Mutating a nanobody against an acidobacterial ferredoxin subunit

The target is the ferredoxin subunit of a non-heme iron oxygenase from Acidobacteriota, or possibly one domain of it. The site comprises several strands and adjoining loops, and the binder is a 120-residue nanobody. All structures and binding effects described here come from prediction, and none from measurement.

Target sequence: MGRLIKVANKSDLESGNGLCIEVDGRAIAVFNVNGEYFALDNTCIHRGGPLGEGFVDTVNCTVQCPWHGWIYSLQTGEATFNPGSKVEKFAVLVEGEDIKVEFD

Starting nanobody: QVQLQESGGGLVQAGGSLRLSCAASGSISTIDMMGWYRQAPGKQRELLASIFANGAIYYADSVKDRFTISRDNAKNTVYLQINSLKPEDTAVYYCNSFRRDRGGKTDGYWGQGTQVTVSS

Predicted complex (target, then binder):
């Protein structure tokens, strides 16, 4: 039974961009790829770089960490270099203009 | 605005080498990362290497022992040295760049690509 937390309006998050939101001391990255929304733990597995500030590839639906370039699937949270390594993925719901993330 | 122009592609025999260049112009003082991708016919584009403003470098595992990315800041140019080329390296090679604006948004820019064809 998760909480739905509004993290942004749709107008605040354009396609090809991400943002970081803090919920209960935990950083969550949220992304828009061509009108689809994804949420991952913001913390890159490598050295903790902020995925919400990363470089989004809207064609491959990935984000590249801005510190050392580790690449994650936005659809699964898996690192493309090592699919056994992944960040947590969160469900995203869009209600009207509100982007909400399900967070425990 | 950032403009990117690739050069250095061409036809090369298997085992050969090429040096690709990507010259950046325009609002280049704000570039956070430059990288090289390739796309073979019928395949998704593939990131090969990135060089970050802080000096960090990323290589895809498939190429890290054969390809080298480097930067000449005086010329605003990033290079990709591609060695020990194989027919499967045949693709259009694209340079890209990203910059982060003040609001945390990123802008991506792409060159037109340069063809690399590796004959057996």
């Amino acid at each position: 039974m998760g909480r739905l937390i509004k993290v942004a309006n749709k107008s605040d998050l354009e396609s090809g961009n991400g943002l970081c939101i803090e919920v209960d001391g935990r950083a969550i990255a949220v992304f828009n790829v061509n009108g689809e929304y994804f949420a991952l733990d913001n913390t890159c597995i490598h050295r903790g770089g902020p995925l919400g500030e990363g470089f989004v590839d809207t064609v491959n639906c990935t984000v590249q960490c801005p510190w050392h370039g580790w690449i994650y699937s936005l659809q699964t949270g898996e690192a493309t270099f090592n699919p056994g390594s992944k960040v947590e993925k969160f469900a995203v719901l869009v209600e009207g203009e509100d982007i909400k993330v399900e967070f425990d | 605005q950032v403009q990117l122009q690739e050069s250095g592609g061409g036809l090369v025999q298997a085992g050969g080498s090429l040096r690709l260049s990507c010259a950046a112009s325009g609002s280049i003082s704000t570039i956070d990362m430059m990288g090289w991708y390739r796309q073979a016919p019928g395949k998704q584009r593939e990131l090969l290497a990135s060089i970050f403003a802080n000096g960090a470098i990323y290589y895809a595992d498939s190429v890290k022992d054969r390809f080298t990315i480097s930067r000449d800041n005086a010329k605003n140019t990033v290079y990709l040295q591609i060695n020990s080329l194989k027919p499967e390296d045949t693709a259009v090679y694209y340079c890209n760049s990203f910059r982060r604006d003040r609001g945390g948004k990123t802008d991506g820019y792409w060159g037109q690509g340069t063809q690399v064809t590796v004959s057996s």

On the target, Asn17, Phe55, Val56, Asp57, Gln64, Gly69 and Ile71 lie in strands, Glu14, Asn60, Pro66 and His68 in loops, and Glu53 in a helix. Numbering is sequential along each chain and follows no antibody scheme. Each trial mutates the incumbent, the best nanobody so far, and is compared with it.

1. The first trial is M33L/S50N/F98Y. Met33 in CDR1 and Phe98 in CDR3 rest against the target's Phe55, while Ser50 in CDR2 hydrogen-bonds to its Gln64. When these mutations are modeled, the complex is greatly stabilized, and the variant becomes the incumbent. Those contacts persist, Tyr98 adds a hydrogen bond to the target's Val56 backbone, and framework Tyr37 gains one to target Asp57. The new bonds plausibly help, although no mutation can be credited individually.

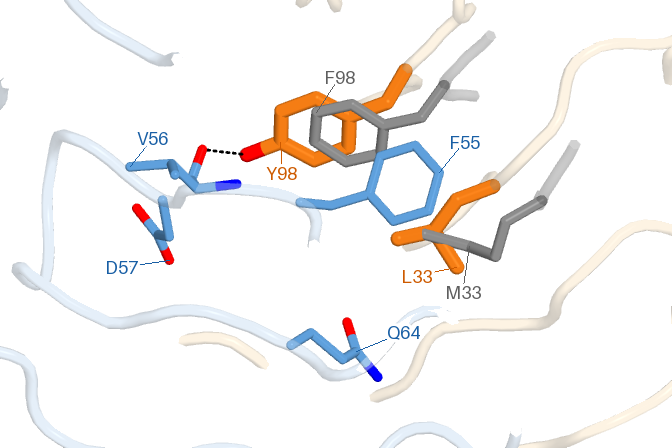
F98Y and M33L, with old side chains in gray, new ones in orange, and target Phe55, Val56, Asp57 and Gln64 in blue. Each close-up shows one of several predicted models, with close polar atoms joined by dashes; the text counts only contacts that most of the models share.

2. K105R replaces a CDR3 lysine that lies against the target's Glu14 and forms a salt bridge with it. Predicted affinity turns out lower. Arginine keeps the bridge but loses the packing, which suggests that fit matters here as well as charge.

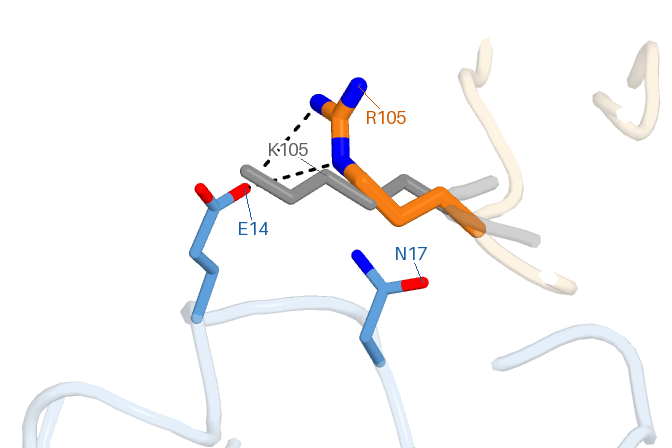
K105R beside target Glu14 and Asn17.

3. L33K/N50L/F52N alters Leu33 on target Phe55, Asn50 at target Gln64, and Phe52 of CDR2, which lies across the target's Phe55, Gln64, Pro66 and Gly69. Where these mutations are made, computed affinity drops steeply. No reliable pose emerges. Making nonpolar contacts polar while removing a hydrogen-bonding group probably mismatches the surface.

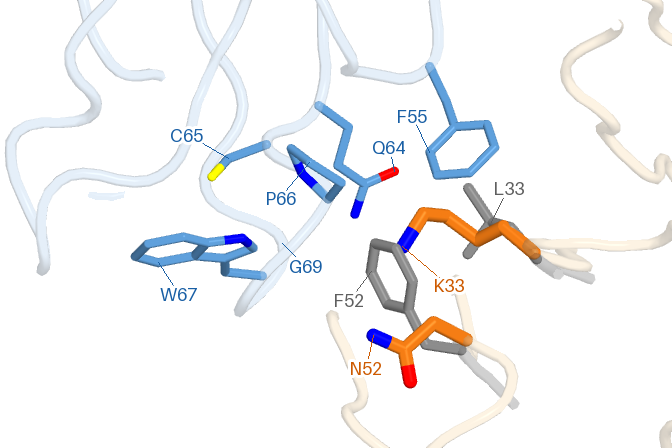
F52N and L33K, laid onto the earlier pose, with target Phe55, Gln64 and Pro66.

4. N50S/Y58F/Y98F restores the original residues facing target Gln64 and Val56, and changes CDR2 Tyr58, which touches target Ile71. The modeled complex is strongly destabilized. Phe58 spreads onto the target's Gly69 and Phe81, and Ser50 still bonds to Gln64, but the hydrogen bonds to target Val56 and Asp57 disappear. Their loss may outweigh the added packing.

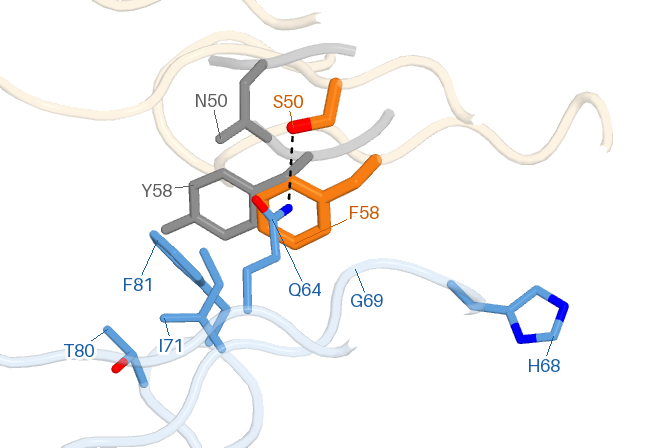
Y58F and N50S near target Gln64, Gly69, Ile71 and Phe81.

5. T106I changes a CDR3 threonine that touches the target's Phe55 and bonds through its backbone to target Asn17. Predicted affinity turns out higher, and the mutation is carried forward. Both contacts remain, and framework Gln44 gains a hydrogen bond to target Asn60. A larger nonpolar side chain probably suits the aromatic ring better.

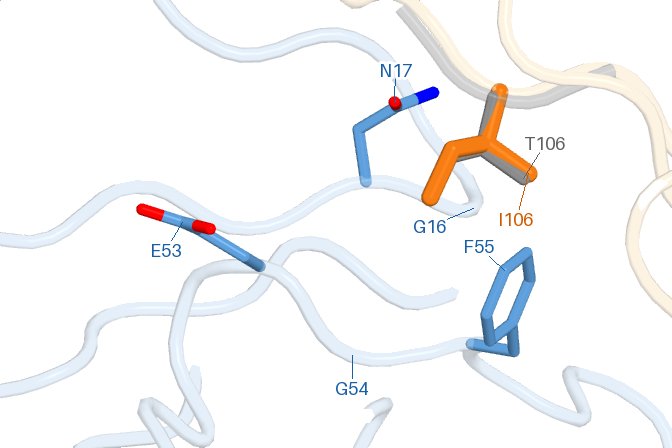
T106I with target Asn17, Gly54 and Phe55.

6. I106S substitutes that isoleucine, which also contacts target Phe55 and Asn17. Computed affinity falls sharply. Serine still reaches Phe55, but the backbone bond to Asn17 is lost, as is the binder's Gln44 bond. A small, unbranched residue may hold this loop less securely.

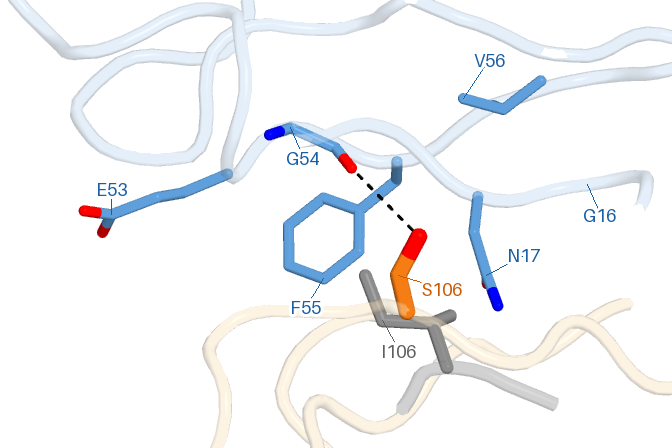
I106S with target Asn17, Phe55 and Val56.

7. L33T/F52D/Y98F changes residues that surround the target's Phe55, including the tyrosine that both touches and bonds to target Val56. When it is modeled, the complex is severely destabilized, and the binder cannot be placed with confidence. Burying an aspartate could be costly, but the smaller residue at 33 and the missing hydroxyl at 98 may also contribute.

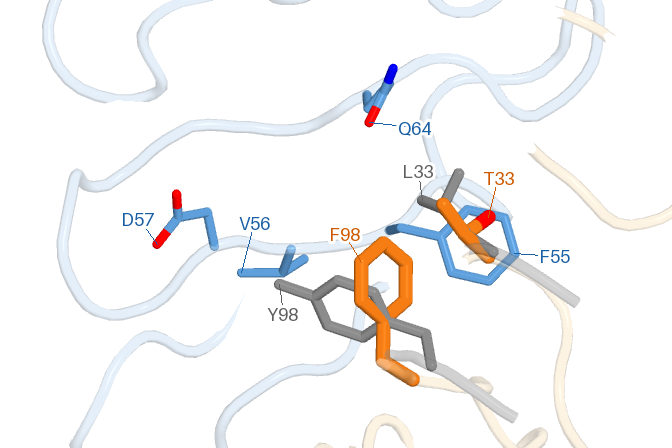
Y98F and L33T, laid onto the earlier pose, with target Phe55, Val56 and Asp57.

8. F52Y/Y58R/Y98D replaces aromatic residues lying on the target's Phe55, Pro66, Ile71 and Val56. Predicted affinity turns out much lower. The pose is too uncertain to interpret, although charges at 58 and 98 would plausibly suit their nonpolar partners poorly. The effect of tyrosine at 52 cannot be separated out.

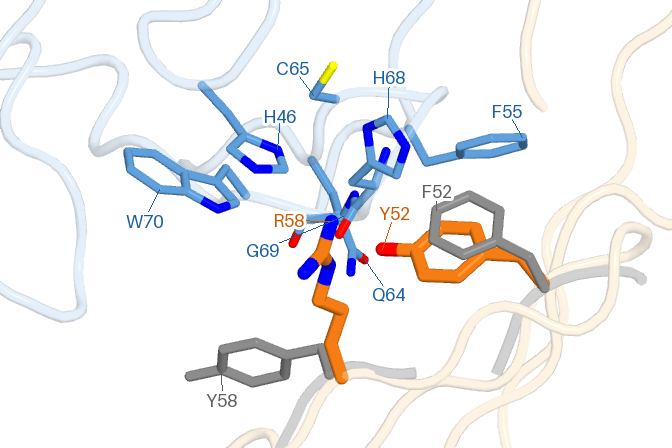
F52Y and Y58R, laid onto the earlier pose, with target Phe55, Gln64 and Gly69.

9. A56V enlarges a CDR2 alanine that only grazes the target's Trp67. Where this mutation is made, computed affinity climbs, and the variant becomes the incumbent. The binder's new valine settles against target His68, probably filling space that alanine leaves open.

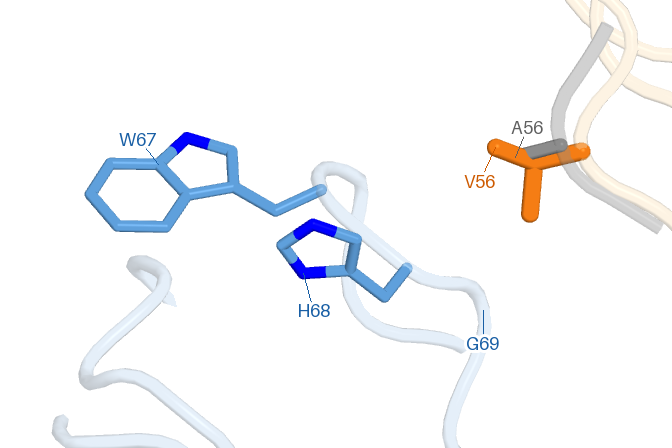
A56V beside target Trp67 and His68.

10. L33Q exchanges the leucine on target Phe55 for an amide of similar size. The modeled complex is greatly destabilized. Gln33 still touches the ring, and framework Arg45 forms a salt bridge with target Asp57, but the binder's Tyr37 loses that aspartate and its Tyr98 no longer packs against target Val56. A polar group here appears to unsettle the neighboring contacts.

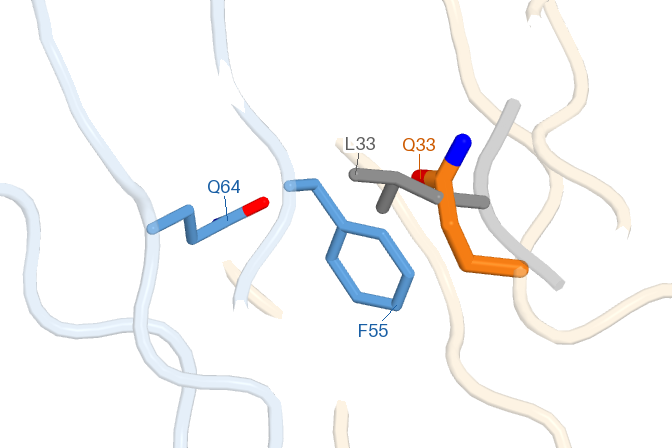
L33Q with target Phe55 and Gln64.

11. D32E lengthens a CDR1 aspartate that touches the target's Phe55. Predicted affinity turns out essentially unchanged, and the incumbent stands. Glutamate makes the same contact with the same charge, so the extra length seems to matter little.

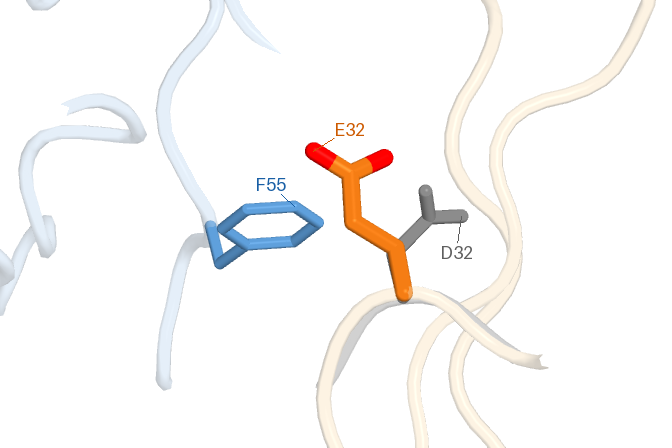
D32E beside target Phe55.

12. F52V replaces the ring spanning the target's Phe55, Gln64, Pro66 and Gly69. Here computed affinity falls steeply. Valine makes no persistent contact with the target, suggesting that nonpolar character is insufficient without the reach of the ring.

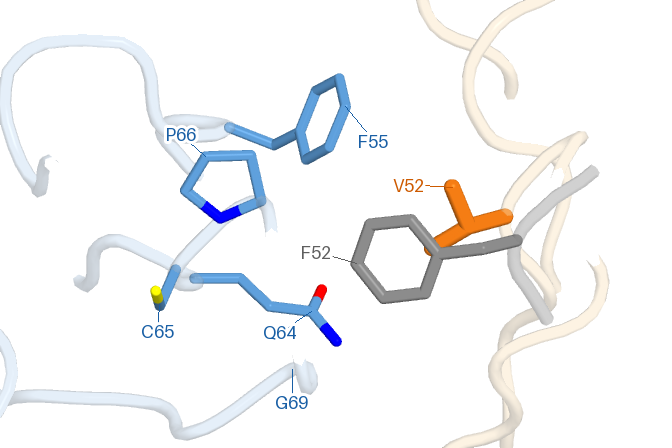
F52V with target Phe55, Gln64, Pro66 and Gly69.

13. I106N puts an amide in place of the isoleucine at target Phe55 and Asn17. When it is modeled, the complex is strongly destabilized. Asparagine keeps both contacts and even adds a hydrogen bond to the target's Gly54 backbone. Taken with serine and threonine, this suggests that nonpolar bulk is worth more here than polar bonding.

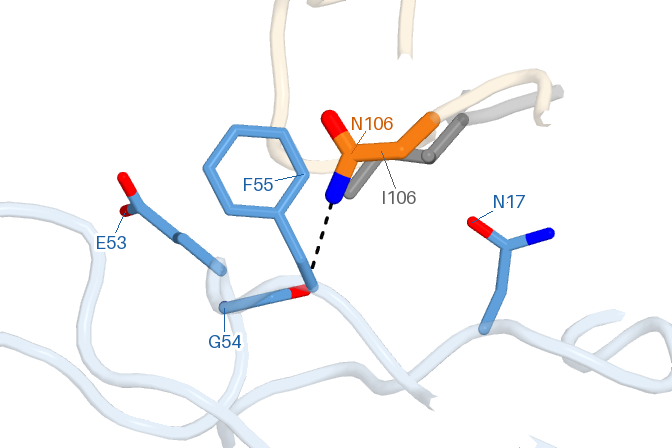
I106N with target Asn17, Gly54 and Phe55.

14. Y98I replaces the tyrosine that lies against target Phe55 and Val56 and bonds to the latter's backbone. Predicted affinity turns out far lower, with no dependable pose. Isoleucine has neither ring nor hydroxyl, and either absence could be responsible.

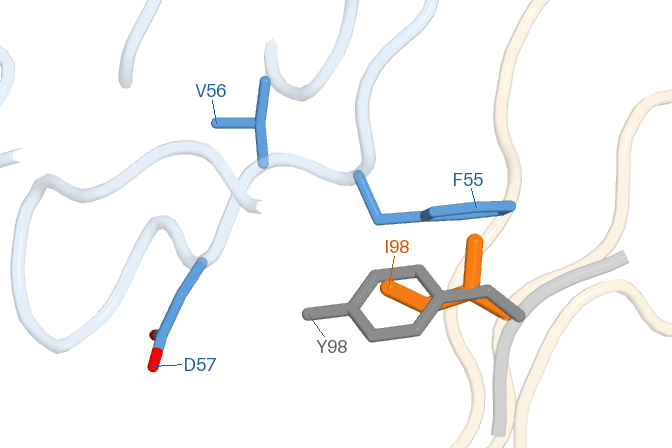
Y98I, laid onto the earlier pose, with target Phe55, Val56 and Asp57.

15. Y98V places a smaller branched residue at the same contact with target Phe55 and Val56. Computed affinity drops sharply, and the pose is again unresolved. Like isoleucine, valine is probably too short to fill the space, and its side chain cannot hydrogen-bond.

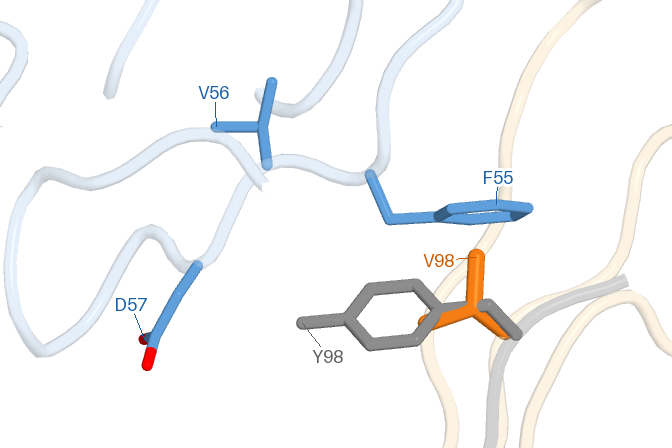
Y98V, laid onto the earlier pose, with target Phe55, Val56 and Asp57.

16. D32A/N50S/K105R alters the residues facing the target's Phe55, Gln64 and Glu14, respectively. The modeled complex is greatly destabilized. Each replacement keeps its partner, but Arg105 again loses packing, while the binder's Tyr37 leaves target Asp57 and its Phe52 leaves target Gln64. The Tyr37 loss also accompanies Ser50 in trial 4, hinting that Asn50 supports that contact, although N50S is never tested alone.

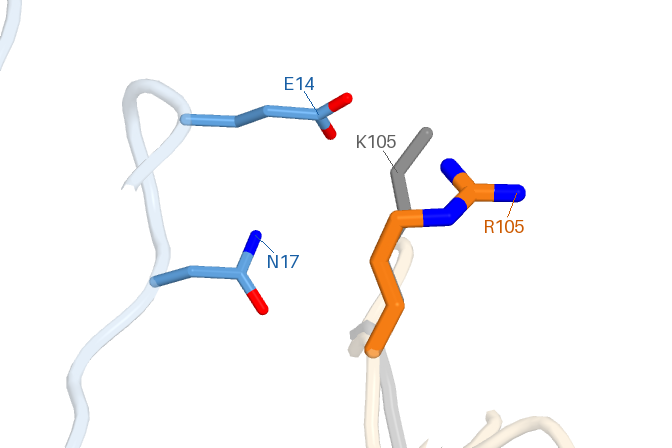
K105R beside target Glu14 and Asn17.

The best design overall is that of trial 9, which carries M33L/S50N/A56V/F98Y/T106I. It has a confidently modeled interface and is predicted to bind far more strongly than the starting nanobody.

Final nanobody: QVQLQESGGGLVQAGGSLRLSCAASGSISTIDLMGWYRQAPGKQRELLANIFANGVIYYADSVKDRFTISRDNAKNTVYLQINSLKPEDTAVYYCNSYRRDRGGKIDGYWGQGTQVTVSS

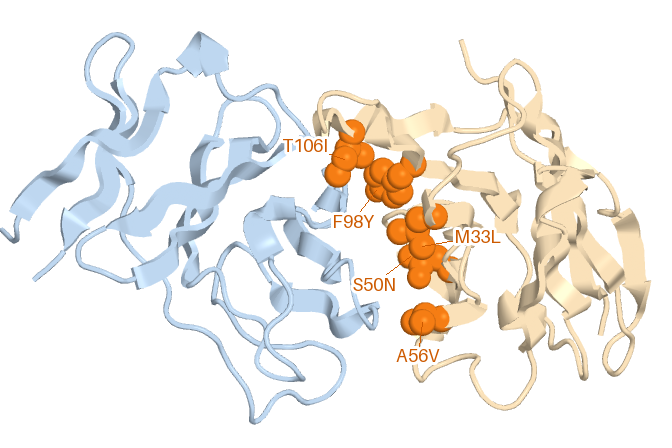
The final complex, with the target in pale blue, the binder in pale orange, and side chains that differ from the start as orange spheres.

The predictions favor a binder that encloses the target's Phe55 with nonpolar and aromatic side chains: leucine at 33, phenylalanine at 52, isoleucine at 106, and tyrosine at 98, which also bonds to the target's Val56 backbone. Around this core, they favor valine at 56 against target His68 and lysine over arginine at 105 against target Glu14. The binder's Asn50 at Gln64, Tyr37 at Asp57 and Tyr58 at Ile71 belong to the preferred interface, though their individual contributions are not isolated. Position 32 accepts either acidic residue. The predictions argue against polar side chains at 33 and 106 and against short aliphatic replacements for the rings at 52 and 98. An added hydrogen bond or salt bridge does not appear to compensate for poorer nonpolar packing around the target's Phe55.